Mutating a helical minibinder against a molybdopterin synthase sulfur carrier subunit

The starting design was a 94-residue helical minibinder, modelled against the strands and neighbouring loops of the molybdopterin synthase sulfur carrier subunit from Candidatus Aeolococcus gillhamiae.

Target sequence: MTGSAPPLEIRVLLFGMLRERLHAARLCIHEPVATVSELWDVVTTGRPDVATTRGSVRCACNLEYCQWDAPLTNGDEVAFMPPVCGG

Starting binder sequence: NPPPPFKPSEDNKRFAEILFNLFQNGEFDRLRRIIKQLLKVAEDLSPELYNRLAEQYFLINALSEYDPDQIREVAEKIQRDLQEIIDELERLLQ

The binder's third helix made most of the contacts. Its F58 lay among target residues F15, A60, L63, Y65, A79 and M81, while binder K36, L39 and Y57 also leaned on target L63. Salt bridges joined binder E43 to target R11 and binder E65 to target R58.

All structures and binding outcomes here were predicted from modelled interfaces, and none was measured. Each trial mutated the best design so far, called the incumbent.

Trial 1 changed E to K at position 65, in the third helix. Predicted affinity held steady. The salt bridge to target R58 disappeared and the lysine found no lasting partner, while binder Y50 gained a hydrogen bond to target R11. The bridge may have been dispensable, or the new bond may have offset its loss.

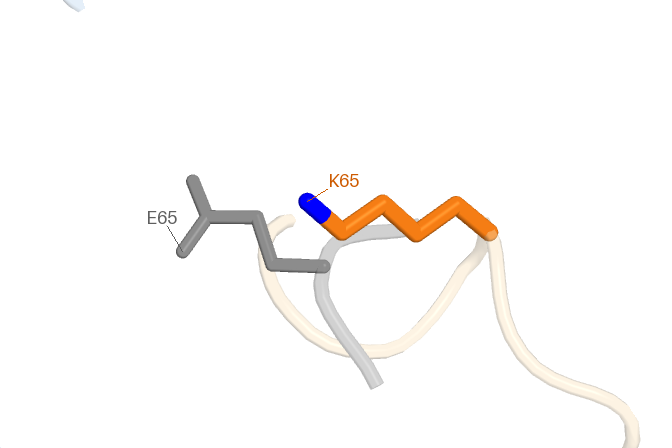
E to K at position 65, with the old binder overlaid on the new pose and no target residue near enough to draw; close-ups show old side chains in gray, new ones in orange and target residues in blue. These views use one predicted model apiece and draw its polar contacts as dashes; the text follows the consensus of the predictions, so the two can differ.

Trial 2 combined P to M at position 47 with E to R at position 65, and predicted affinity fell. The model could no longer place the binder reliably. P47, at the start of the third helix, had rested against target R26, and E65 had paired with target R58. Either mutation could have been responsible.

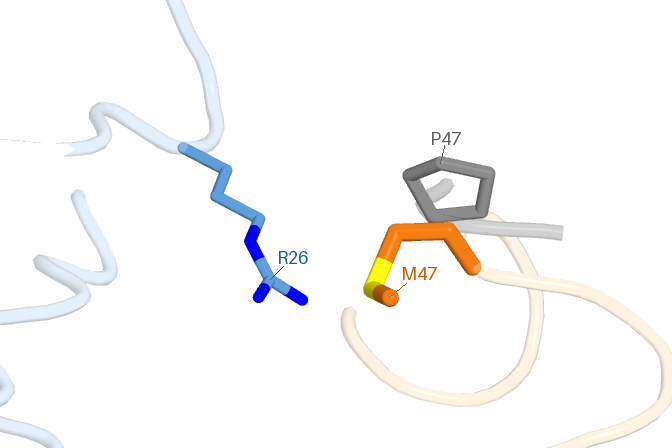
P to M at position 47, with target R26.

Trial 3 changed Y to S at position 50 and Y to H at position 57. Predicted affinity fell sharply, and no dependable pose emerged. Y50 had lain against target L13 and hydrogen-bonded to target E77, while Y57 had covered target L63. The smaller replacements probably covered less surface, though their effects could not be separated.

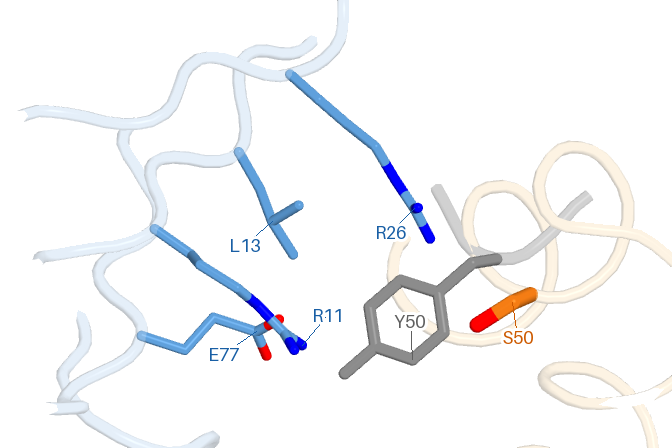
Y to S at position 50, with target R11, L13, R26 and E77.

Trial 4 changed Y to E at position 57 alone. A large fall in predicted affinity followed, again without a reliable pose. An aromatic ring can shield a leucine from water, whereas a carboxylate prefers to stay hydrated, so target L63 probably needed a broad, largely nonpolar partner.

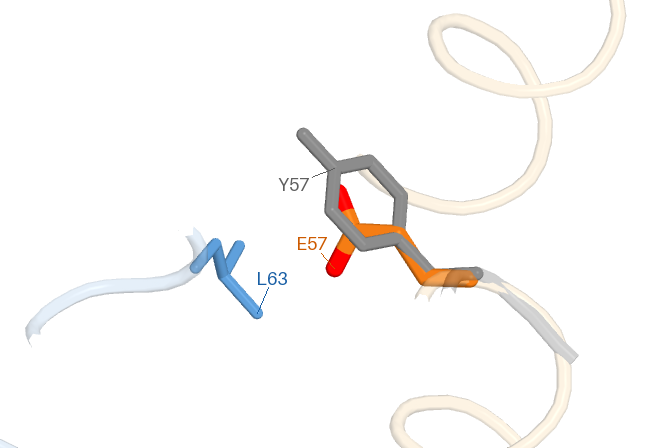
Y to E at position 57, overlaid on the earlier design's pose, with target L63.

Trial 5 paired K to M at position 36, in the second helix, with P to K at position 47. Predicted affinity dropped steeply and the binder's placement became uncertain. The original residues had touched target L63 and R26, respectively. A lysine beside R26 might have been repelled, but neither mutation was tested alone.

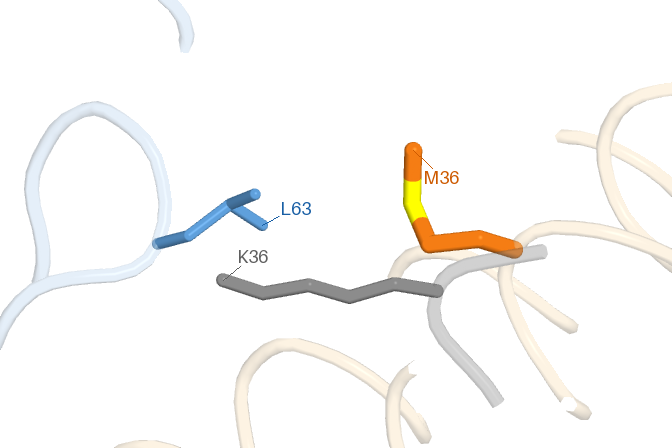
K to M at position 36, with target L63.

Trial 6 changed L to A at position 22, in the first helix, and R to Y at position 30, in the second. Predicted affinity rose, and this variant became the incumbent. Neither position held a steady target contact before or after. Elsewhere, binder Y50 gained a hydrogen bond to target R11, and binder Y66 met target V84. The pair may have acted indirectly, by adjusting how the helices sat.

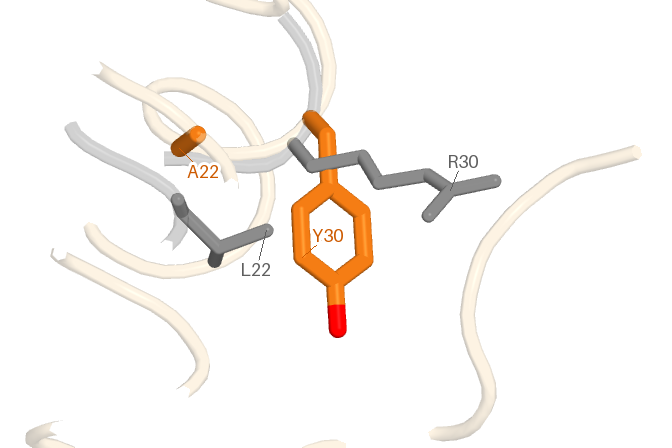
L to A at position 22 and R to Y at position 30, with no target residue near enough to draw.

Trial 7 introduced P to Q at position 47 and E to Q at position 65, which lowered predicted affinity. Q47 still lay against target R26 and hydrogen-bonded to it, but neutral Q65 only grazed target R58. Binder Y50, N51 and Y66 also lost contacts with target R11, R26 and V84, respectively. The cost seemed spread across the interface and could not be assigned to one mutation.

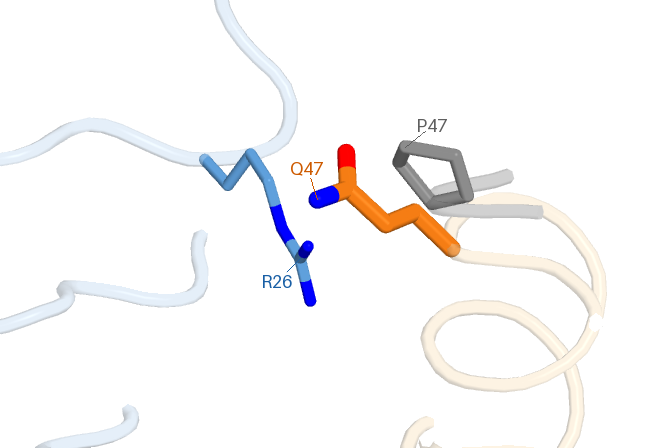
P to Q at position 47, with target R26.

Trial 8 changed Y to K at position 50 and Y to H at position 57. Predicted affinity fell far below the incumbent's, with no trustworthy pose. Y50 had hydrogen-bonded to target R11 and E77, and Y57 to the backbone of target L63. A lysine might have paired with E77, but this variant shared H57 with trial 3, so the histidine alone could have explained both losses.

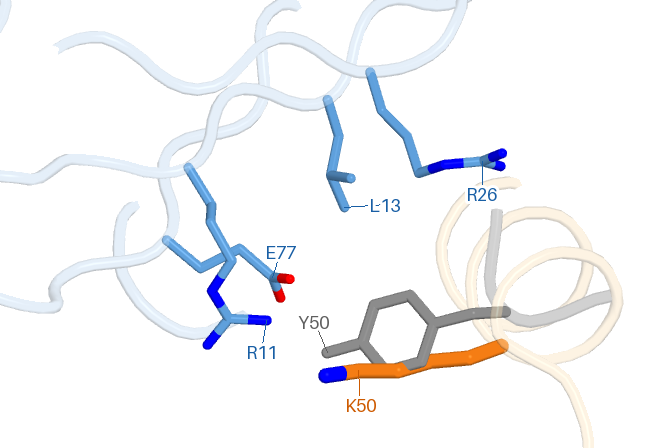
Y to K at position 50, with target R11, L13, R26 and E77.

Trial 9 changed Y to F at position 66, in the loop after the third helix, and left predicted affinity about level. Both rings rested on target V84, suggesting that the hydroxyl added little to this nonpolar contact.

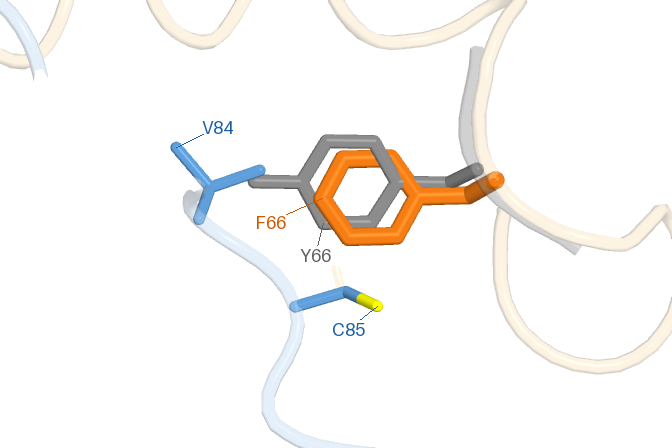
Y to F at position 66, with target V84 and C85.

In trial 10, L to E at loop position 45 made little difference to predicted affinity. Neither side chain engaged the target steadily, which probably explained the tolerance for a new charge. The trial 6 design remained the incumbent.

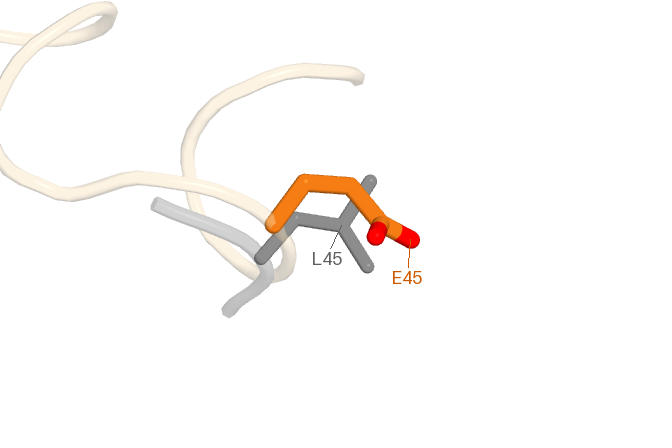
L to E at position 45, with no target residue near enough to draw.

Trial 11 changed E to L at position 55, in the third helix. Predicted affinity fell. The glutamate had lain against target F15, but the binder now adopted a different pose, with the leucine against target A60, E64 and M81. The extra hydrophobic surface may have encouraged a less favorable arrangement.

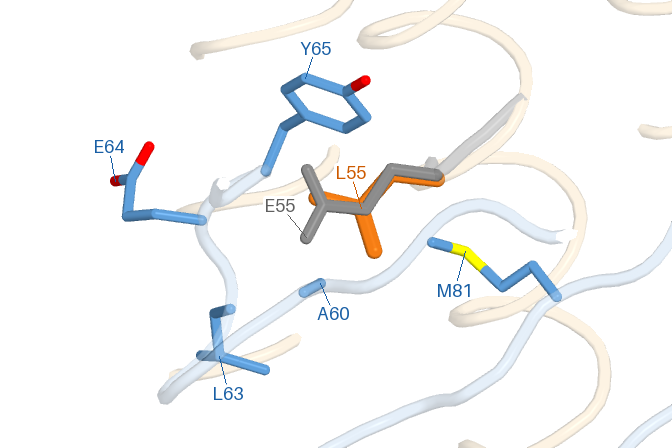
E to L at position 55, with the old binder overlaid on the new pose and target A60, L63, E64, Y65 and M81.

Trial 12 changed F to L at position 58. Predicted affinity rose, making this the new incumbent. The leucine gave up target F15 and A79 but kept A60, L63, Y65 and M81, and its backbone hydrogen-bonded to Y65. Binder L59 and A62 now reached target M81 and Y65, respectively, while binder K36 and L39 left target L63 and binder N61 left target Y65. The smaller side chain probably let the helix settle differently into this hydrophobic patch.

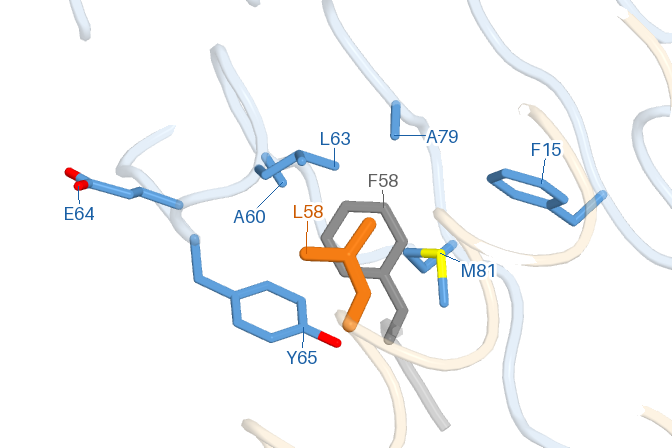
F to L at position 58, with target F15, A60, L63, E64, Y65, A79 and M81.

Trial 13 changed D to K at position 69, in the fourth helix. Predicted affinity was essentially unchanged. Neither residue made a lasting target contact, and a new contact between binder E73 and target C85 brought no evident benefit.

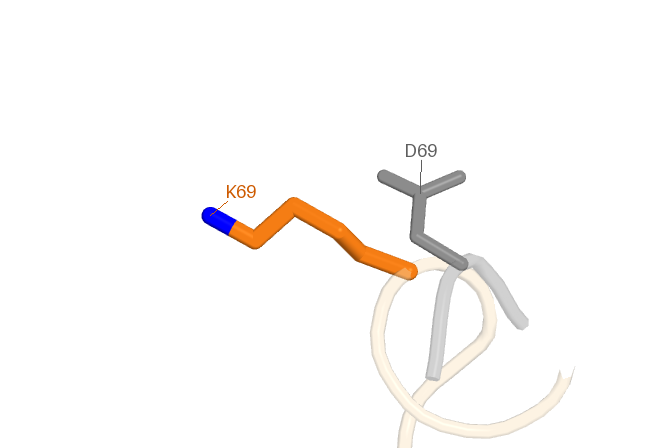
D to K at position 69, with no target residue near enough to draw.

Trial 14 changed D to K at position 44, in the second helix, and predicted affinity again stayed level. This position also had no steady partner before or after, and binder E73 again met target C85. Neither charge reversal was carried forward.

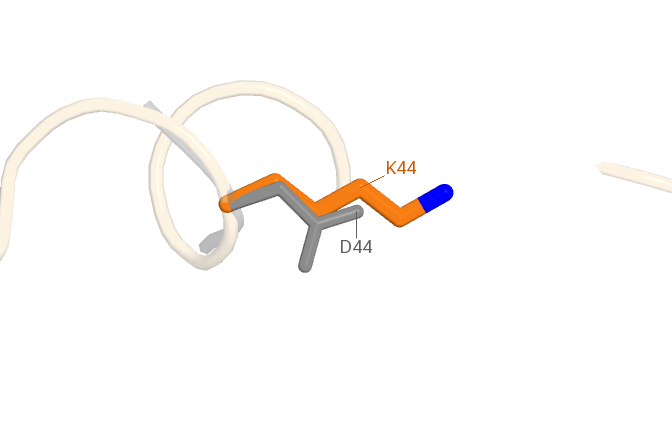
D to K at position 44, with no target residue near enough to draw.

Trial 15 combined E to D at position 55 with E to R at position 65. Predicted affinity plunged, and the pose could not be established. Aspartate offered less reach toward target F15, and arginine put a like charge where target R58 had found a partner. Either could have mattered, although lysine at position 65 had been tolerated in the starting design.

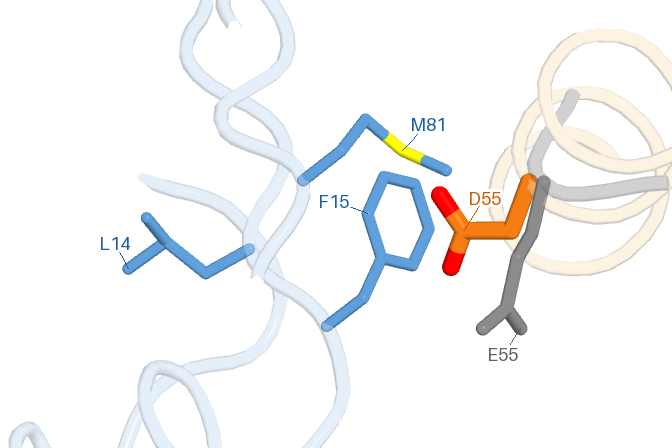
E to D at position 55, overlaid on the earlier design's pose, with target L14, F15 and M81.

Trial 16 changed L to K at position 59, in the third helix. Predicted affinity rose, and the variant replaced the incumbent. The leucine had pressed against target M81, whereas the lysine only brushed M81 and Y65. The contacts did not explain the gain, though lysine may have suited a partly exposed position.

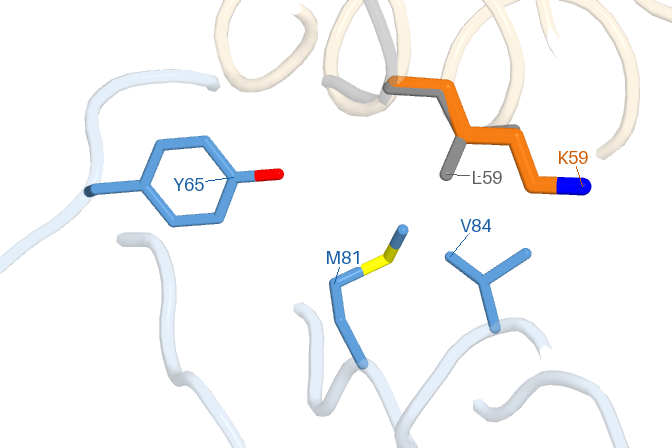
L to K at position 59, with target Y65, M81 and V84.

The best design overall thus carried L to A at position 22, R to Y at position 30, F to L at position 58 and L to K at position 59. Its modelled interface was confident, and its predicted affinity was far above that of the start.

Final binder sequence: NPPPPFKPSEDNKRFAEILFNAFQNGEFDYLRRIIKQLLKVAEDLSPELYNRLAEQYLKINALSEYDPDQIREVAEKIQRDLQEIIDELERLLQ

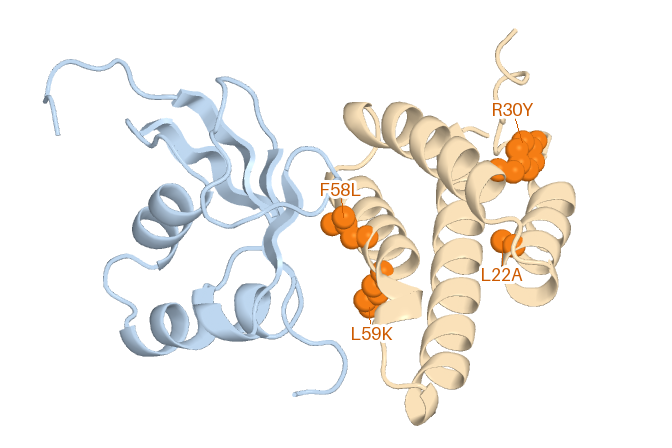
The whole final complex, with the target in pale blue, the binder in pale orange and side chains that differ from the start as orange spheres.

Against this target, the predictions favored a helix with leucine rather than phenylalanine at binder position 58, set among target A60, L63, Y65 and M81. Beside it they favored tyrosine at 57 to cover target L63, and lysine over leucine at 59. Glutamate at 55, against target F15, fared better than leucine, and either tyrosine or phenylalanine at 66 suited target V84.

On the polar side, the favored design kept binder Y50 bonded to target R11 and E77, and binder P47 and N51 against target R26. It also kept the salt bridges from binder E43 to target R11 and from binder E65 to target R58, although the latter appeared dispensable in the starting design. Support for P47 and Y50 came only from paired mutations, and E43 and N51 were never varied. The predictions argued against an acidic residue opposite target L63, and against assuming that more hydrophobic surface or more contacts would strengthen binding.